# Mutating a minibinder against a rubrerythrin domain

A patch of protein surface that mixes oily and charged side chains poses a chemical problem: a binder has to bury the former without stranding the latter away from water or an opposite charge. The site here, on a rubrerythrin diiron-binding domain-containing protein from Magnetococcaceae, combined such a helical face with a proline-rich, acidic tail.

Target sequence: MNTVTAILKQALAHEAKGTAIYEKAAEITTHDDSRMLFLELAQMEDGHATQLIEQAAKSFKDINAAELKKFVDEEEGKPAPEAIVAEMADGEMRDVLNAALRFEKEAIDHYNNLLGAVESDDLKRLCQTLLKEEQGHVKQIERTLMSLDMPDEERPDL

Starting 83-residue minibinder: QKSLVLLMQLRRFGGNPWAVLDYFLDAIDFFSDKIREDLRRLESGDLSPGERERIRERIERHHMYIRFFQEEVRYAREAIRAQ

The predicted pose of the binder on its target:
Amino acid sequence: MNTVTAILKQALAHEAKGTAIYEKAAEITTHDDSRMLFLELAQMEDGHATQLIEQAAKSFKDINAAELKKFVDEEEGKPAPEAIVAEMADGEMRDVLNAALRFEKEAIDHYNNLLGAVESDDLKRLCQTLLKEEQGHVKQIERTLMSLDMPDEERPDL
Amino acid sequence: QKSLVLLMQLRRFGGNPWAVLDYFLDAIDFFSDKIREDLRRLESGDLSPGERERIRERIERHHMYIRFFQEEVRYAREAIRAQ
């Protein structure tokens, strides 16, 4: 397995774990609004995995898209990581988003370390793309937490 | 398309993106008014240093909320244009 494929599989496994995390959150929450949002987030994570496979197949030689799609499907079938599920508690929106935020920040740390270790320009560009994608996920989560954290006495009245 | 806050507000407003846009614009106006009130308090002059610092912190926080809703306005307008 070449280095590009190894990095891609790590990224795809992370996206698949994100899907599993949000699907588990949808299963355990008792709030209908939260459940629908978590299912939408799961679909977005799975869509990011599909987009990554398509982009990689266009950008690098010797990428087997069918093998990568099979790998994603297998990873999505695995249970969400137990430590993250414990952090989600009863599936309340704040708890789920905080658990997801930690999960995404771990990927950012990983890609920063990998960016410092890889030597080829193509690998650096791939790591930078993956880093930017995960930073986007973090920003989305942080913005939502900011909305939830506004004190009630400071919320605009409709 | 990637704003969770937009999606949450769409659900609360029955899927109406124009109503969500109005809510975000009203939030900006609301916090703008609060900042103006706090600026007047700072100018009136009868505050302890501790009271002044708390008001300055609140102004900064309300500016942060305005920037937050300004970005959500962009998301809402993009969603409307994509229809």

All structures and binding effects described here were computed, and none was measured. At each step a script mutated the binder, and the variant was compared with the baseline, the best design up to that point.

## Step 1: S3Y+L7R

Binder Ser3 grazed target Gln140, while Leu7, in the first helix, rested against target Leu37 and Glu40. The double mutant was inferior by the score and was dropped. It could not be placed reliably on the target. Arginine may have put charge against an oily leucine, but the bulkier tyrosine could also have been responsible.

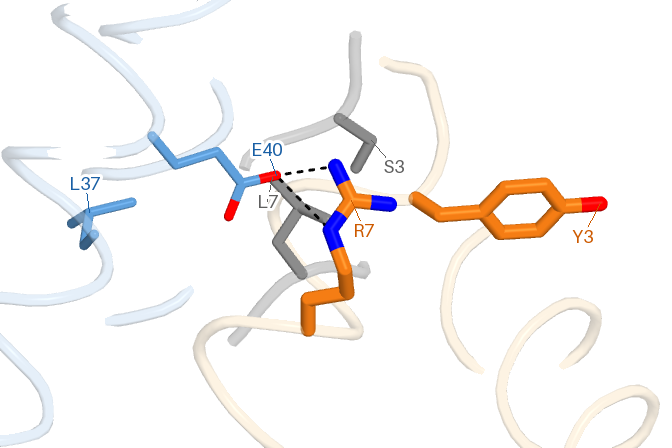
S3Y+L7R near target Leu37 and Glu40, with old side chains in gray, new ones in orange and target residues in blue. Only one of the repeated predictions is pictured each time, with dashes for its possible hydrogen bonds; the description keeps to bonds found in a majority of the models.

## Step 2: F13A

Phe13, in the binder's first helix, only brushed the target's terminal Leu158. Trimming it to alanine was predicted to be harmful, and the baseline stood. No dependable binding geometry emerged. So light a contact hardly explained this, and the side chain may also have supported the binder's own fold.

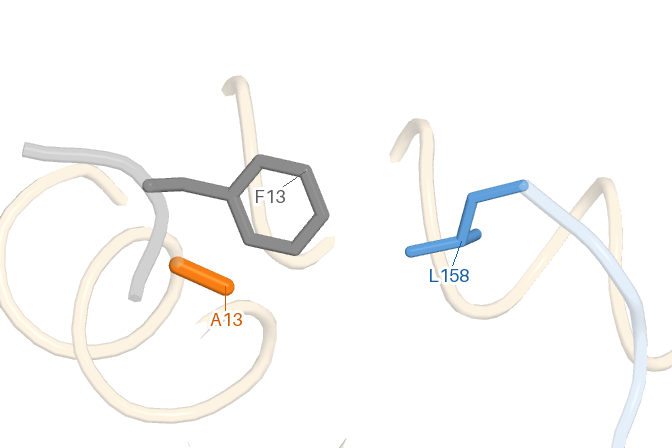
F13A overlaid on the baseline pose, beside target Leu158.

## Step 3: R61E+F68M

In the binder's third helix, Arg61 formed a salt bridge with target Glu154. Phe68 lay against target Arg143, Met146, Ser147 and Met150, with a backbone hydrogen bond to Arg143. The variant was less likely to bind, by the model, and was discarded. Its placement was uncertain; either charge repulsion or the loss of a flat ring could have contributed.

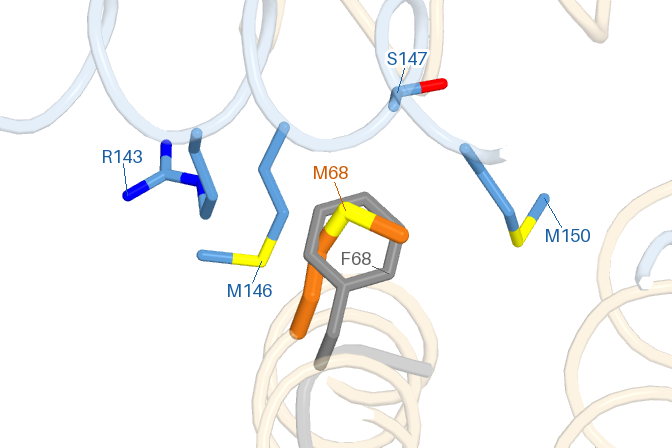
F68M among target Arg143, Met146, Ser147 and Met150.

## Step 4: L4F+R11H

Binder Leu4 sat among target Leu37, Leu41, Gln140 and Thr144. Further along the first helix, Arg11 touched target Met36 and paired with Asp33. Together the mutations were expected to enhance affinity, and they entered the baseline.

Phe4 contacted target Leu41, Met44, Gln140 and Ile141, with a backbone hydrogen bond to Gln140. His11 kept Met36 but gave up the salt bridge, and binder Tyr75 gained a hydrogen bond to Gln140. The larger ring plausibly filled this greasy patch better, though neither mutation was tested alone.

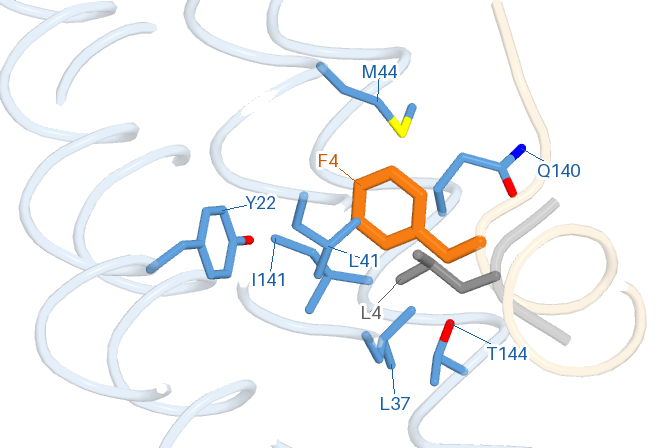
L4F with target Leu37, Leu41, Met44, Gln140, Ile141 and Thr144.

## Step 5: F13L

In this baseline, binder Phe13 leaned on target Leu158. Leucine in its place was far inferior by the score and was not kept. The model found no convincing arrangement of the two chains, which the contacts did not explain, since leucine is also hydrophobic.

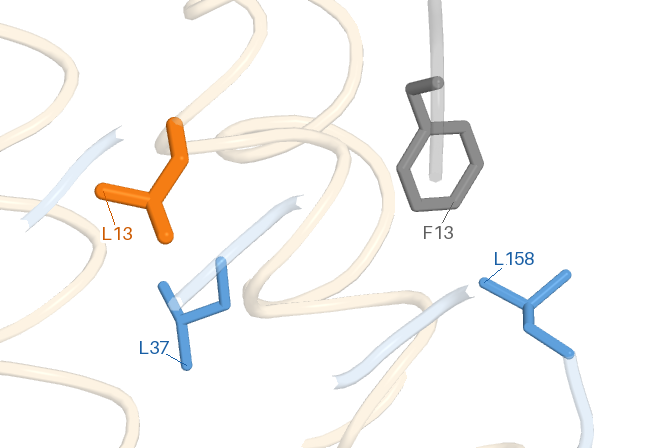
F13L superimposed on the baseline pose, with target Leu37 and Leu158.

## Step 6: F31I

Phe31, in the binder's second helix, covered Glu154 and Pro156 of the target's tail. Isoleucine was predicted to be helpful and was carried forward.

Ile31 scarcely reached Glu154, but other binder residues gained contacts: Met8 with target Thr144, Tyr23 with Pro156, and Phe30 with Glu154. Removing bulk may have let the tail settle against its other partners.

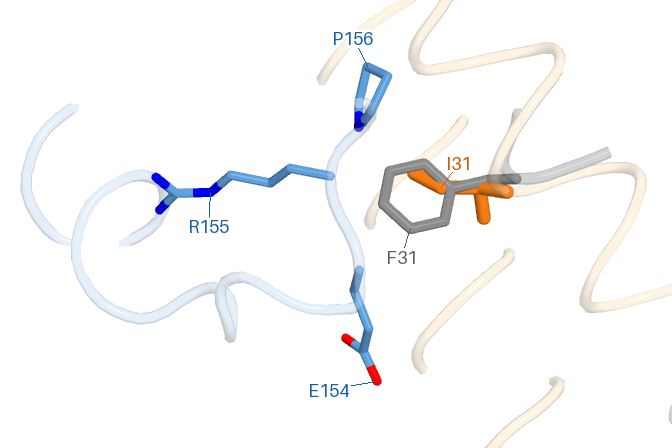
F31I next to target Glu154, Arg155 and Pro156.

## Step 7: M8L+Q9A

Met8, in the binder's first helix, touched target Leu37 and Thr144, while Gln9 had no lasting partner on the target. By the model, this variant was more likely to bind, and it became the baseline.

Leu8 kept Leu37 and exchanged Thr144 for Met93, and Ala9 stayed out of contact. Binder Lys2 lost target Met44, and binder Arg74 came near the like-charged target Lys139. A less flexible hydrophobe or alanine's preference for helices might have outweighed these costs.

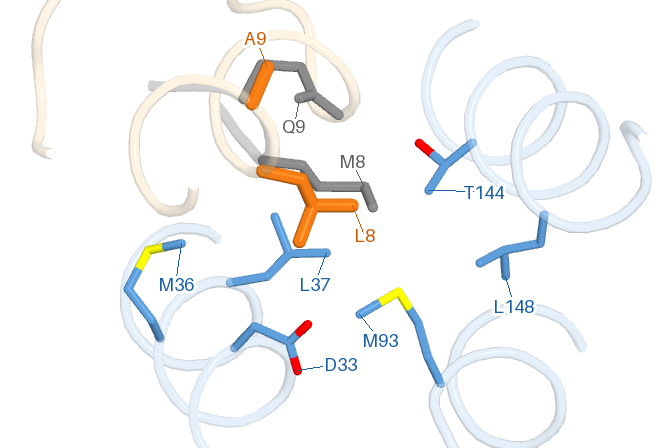
M8L+Q9A, with target residues including Leu37, Met93 and Thr144.

## Step 8: Y65R+F68L

Binder Tyr65 lay on target Met146, Met150 and Glu154, a helical turn from Phe68 and its patch between target Arg143 and Met150. Replacing both rings was expected to reduce affinity sharply, so the baseline was retained.

The binder moved to a different pose. Arg65 formed salt bridges with target Glu23 and Asp46, hydrogen-bonded to Gln43 and touched Leu39, while Leu68 met target Arg35, Met36 and Leu39. The rings had probably helped hold the original placement.

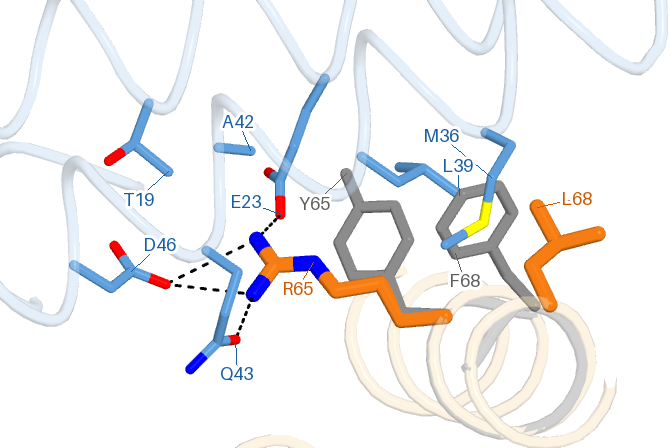
Y65R+F68L with the old binder laid onto the new pose, near target Glu23, Met36, Leu39, Gln43 and Asp46.

## Step 9: F68Y

This mutation added a hydroxyl to binder Phe68, which rested on target Arg143, Met146, Ser147 and Met150. It was predicted to be very harmful and was rejected. Tyr68 kept the same partners, and binder Lys2 even regained target Met44, so the contacts offered no explanation. Partly burying a polar group may have been costly.

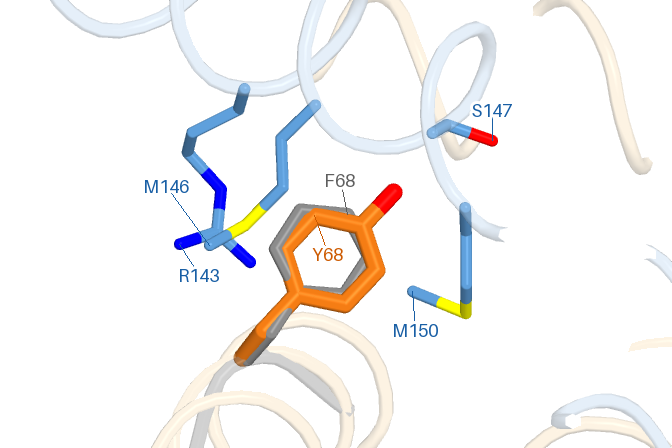
F68Y against target Arg143, Met146, Ser147 and Met150.

## Step 10: Y23V+Y65F

Tyr23, in the binder's second helix, touched target Pro156 and Leu158, and Tyr65 touched target Met146, Met150 and Glu154. The score rated the pair inferior, and neither was kept. Val23 reached only Leu158, whereas Phe65 retained its partners and added Pro151. Losing the proline contact at position 23 seemed the likelier cause, but the missing hydroxyl at 65 could not be excluded.

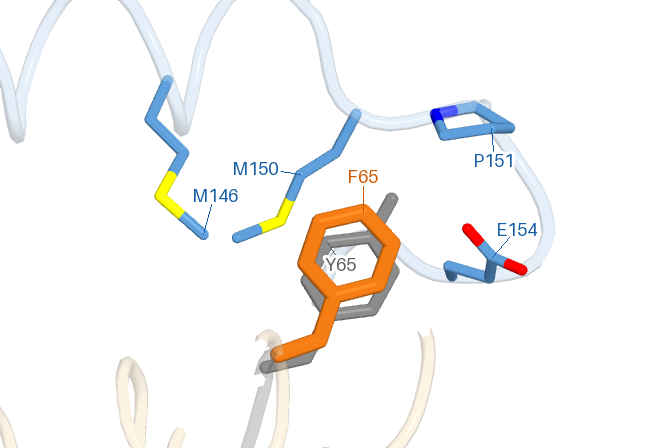
Y65F beside target Met146, Met150, Pro151 and Glu154.

## Step 11: F30Y+F68H

Binder Phe30 ran along target Glu154, Arg155 and Pro156, while Phe68 occupied its patch around target Met146 and Met150. The model made this variant much less likely to bind, leaving the baseline unchanged.

Tyr30 kept its contacts and added a hydrogen bond to the backbone of target Glu153. His68 held Arg143 and Met146 but lost Ser147 and Met150. A smaller, polar ring probably suited the methionines poorly, although Tyr30 may have shared the blame.

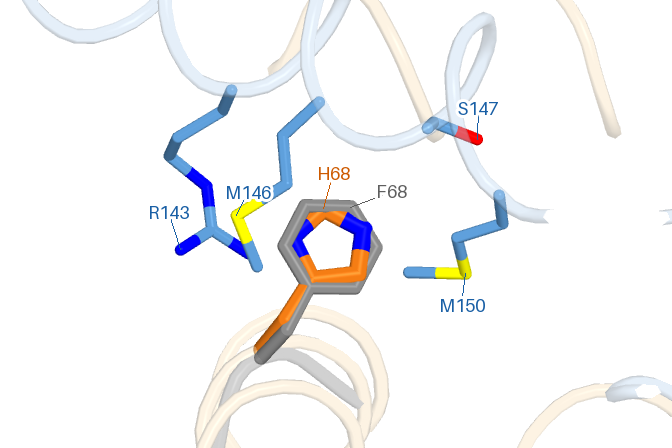
F68H with target Arg143, Met146, Ser147 and Met150.

## Step 12: F30I

Here binder Phe30, lying along target Glu154 to Pro156, was changed alone. Isoleucine was predicted to be harmless but no real gain, and phenylalanine stayed.

Ile30 touched only Pro156. Meanwhile binder Asp26 reached Pro156, Tyr65 reached target Pro151, and Arg74 drew away from target Lys139. These shifts may have offset the lost packing.

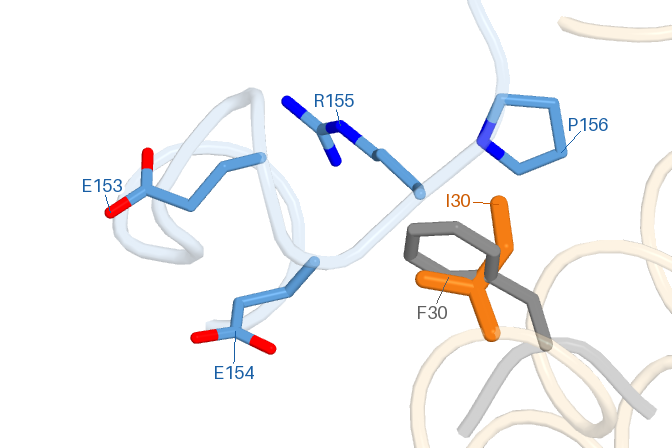
F30I along target Glu153, Glu154, Arg155 and Pro156.

## Step 13: F13L

Binder Phe13 still leaned on target Leu158, in a baseline that had acquired F31I, M8L and Q9A since step 5. The leucine variant was superior by the score and was adopted.

Leu13 kept Leu158. Binder Arg12 gained a salt bridge to target Asp33, Tyr23 hydrogen-bonded to the Pro156 backbone, and Phe69 reached target Arg155. Binder Arg74 also moved clear of target Lys139. The reversal from step 5 suggested that the intervening mutations had changed what fitted here, though it did not show which mattered.

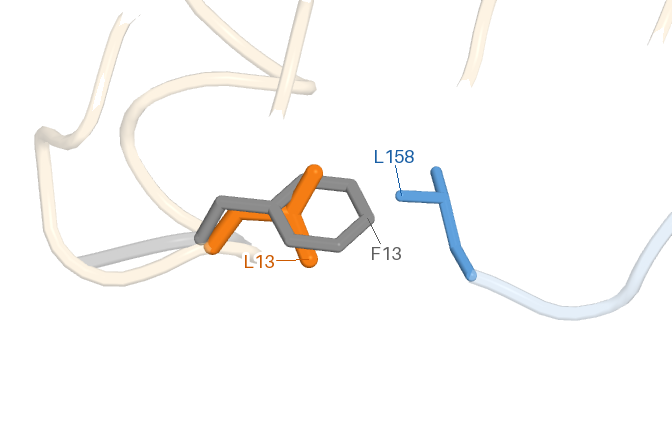
F13L beside target Leu158.

## Step 14: F69G+Y75E

In the binder's third helix, Phe69 contacted target Met150 and Arg155, and Tyr75 hydrogen-bonded to target Gln140. A large reduction in affinity was expected, and the pair was dropped. No trustworthy complex resulted. Glycine removes packing and tends to weaken helices, but its effect could not be separated from that of replacing Tyr75.

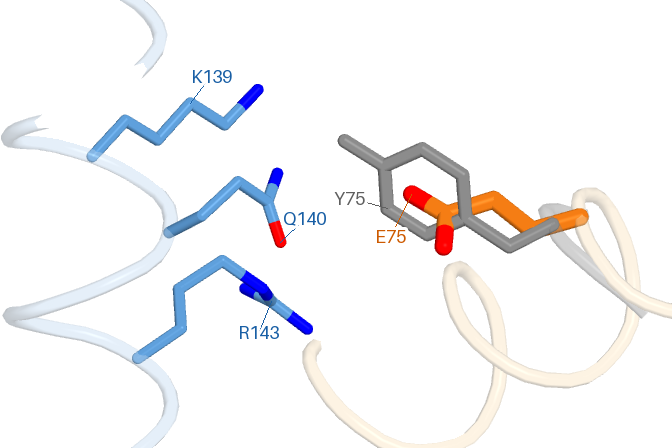
Y75E overlaid on the baseline pose, near target Lys139, Gln140 and Arg143.

## Step 15: E72M

Glu72, also in the binder's third helix, formed a salt bridge with target Arg143. Methionine was predicted to be severely harmful and was not retained. The binder's position became uncertain, probably because a neutral side chain could not balance the arginine's charge.

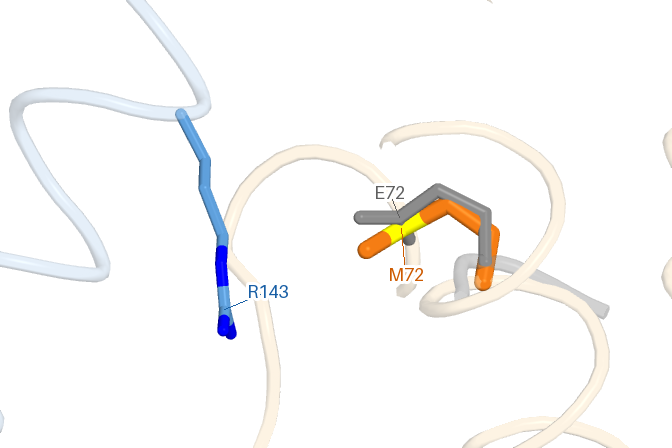
E72M near target Arg143.

## Step 16: F30Y+Y65H

Binder Phe30 lined target Glu154 to Pro156, while Tyr65 covered target Met146, Met150 and Glu154 and hydrogen-bonded to the last. This combination was far inferior by the score, and the baseline held.

Tyr30 hydrogen-bonded to the backbone of target Glu153 but left Arg155 and Pro156. His65 kept Met150 and the hydrogen bond but lost Met146. Binder Ile31 gained Glu154, while Phe69 lost Arg155 and Gln1 lost target Gly136 and Gln140. The extra hydrogen bond apparently did not repay the lost packing.

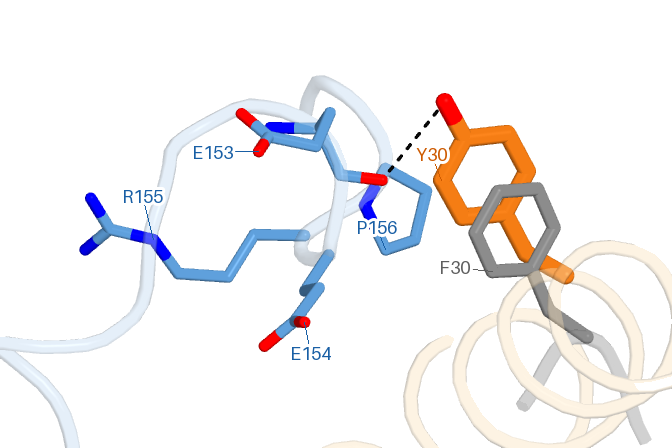
F30Y with target Glu153, Glu154, Arg155 and Pro156.

## Step 17: Y23A+H62Y

Binder Tyr23 touched target Pro156 and Leu158 and hydrogen-bonded to the proline's backbone. His62, in the third helix, skimmed target Glu154. The variant was much less likely to bind, by the model, and was set aside. It had no well-defined pose. As in step 10, shortening residue 23 may have loosened the tail, though again a second mutation was present.

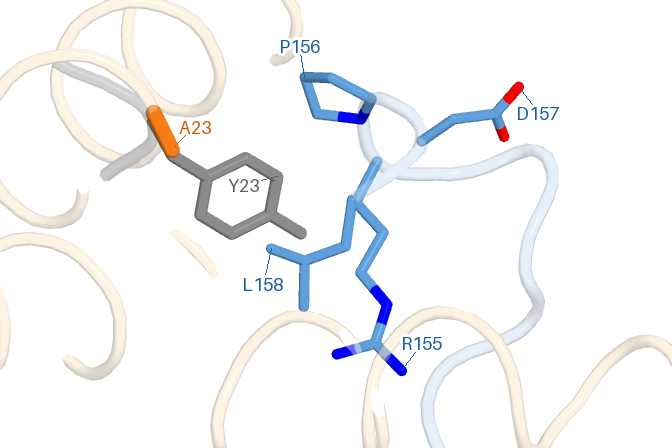
Y23A superimposed on the baseline pose, beside target Arg155, Pro156, Asp157 and Leu158.

## Step 18: E72Y

Binder Glu72, the salt-bridge partner of target Arg143, was changed to tyrosine. This was expected to reduce affinity greatly and was rejected. The model could not place the binder with confidence. Aromatic rings can stack on arginine, but this result and E72M both pointed to a need for negative charge.

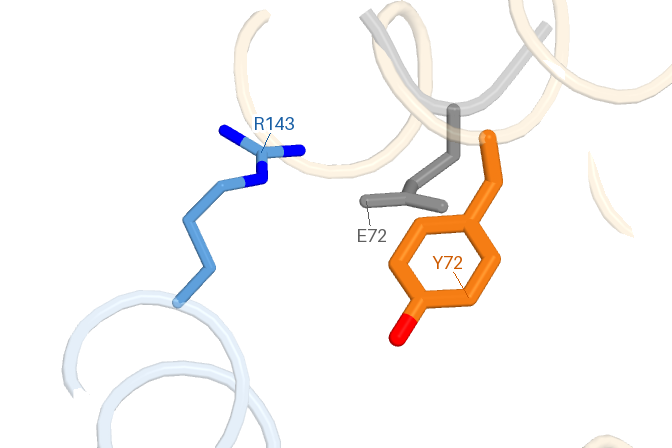
E72Y overlaid on the baseline pose, next to target Arg143.

## The resulting design

The best design came from step 13 and carried L4F+M8L+Q9A+R11H+F13L+F31I. It was far superior to the start by the score, and its interface was predicted with confidence.

Final sequence: QKSFVLLLALHRLGGNPWAVLDYFLDAIDFISDKIREDLRRLESGDLSPGERERIRERIERHHMYIRFFQEEVRYAREAIRAQ

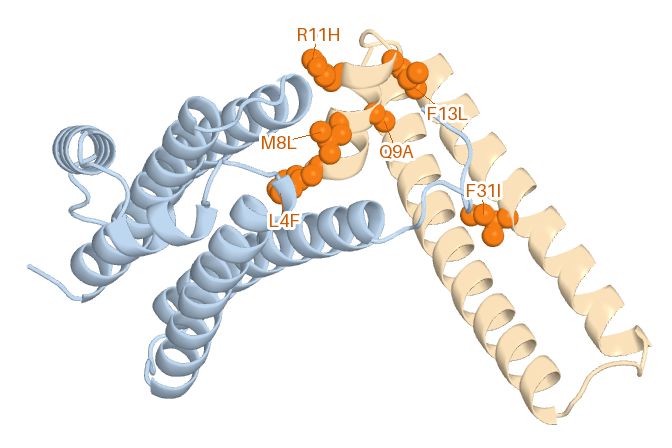
The whole final complex, with the target in pale blue, the binder in pale orange and side chains that differ from the start as orange spheres.

## What this target wants from a binder

The predictions favored hydrophobic side chains along the binder's first helix: Phe4 against target Leu41, Met44 and Ile141, and leucines at 7 and 8 against target Leu37. In the third helix they favored aromatic Tyr65, Phe68 and Phe69 over the patch around target Met146 and Met150. Beside these sat Glu72, paired with target Arg143, and Arg61, paired with target Glu154. Only positions 68 and 72 among these were tested singly.

The target's tail was best served by Tyr23 on Pro156 and Leu158, phenylalanine or isoleucine at binder position 30, and isoleucine rather than phenylalanine at 31. Leucine at 13 was favored only in the later background.

The predictions argued against removing the charge at 72, adding a hydroxyl at 68 or cutting 13 down to alanine. Less directly, they disfavored shrinking Tyr23 and trading the third helix's rings for smaller or charged side chains.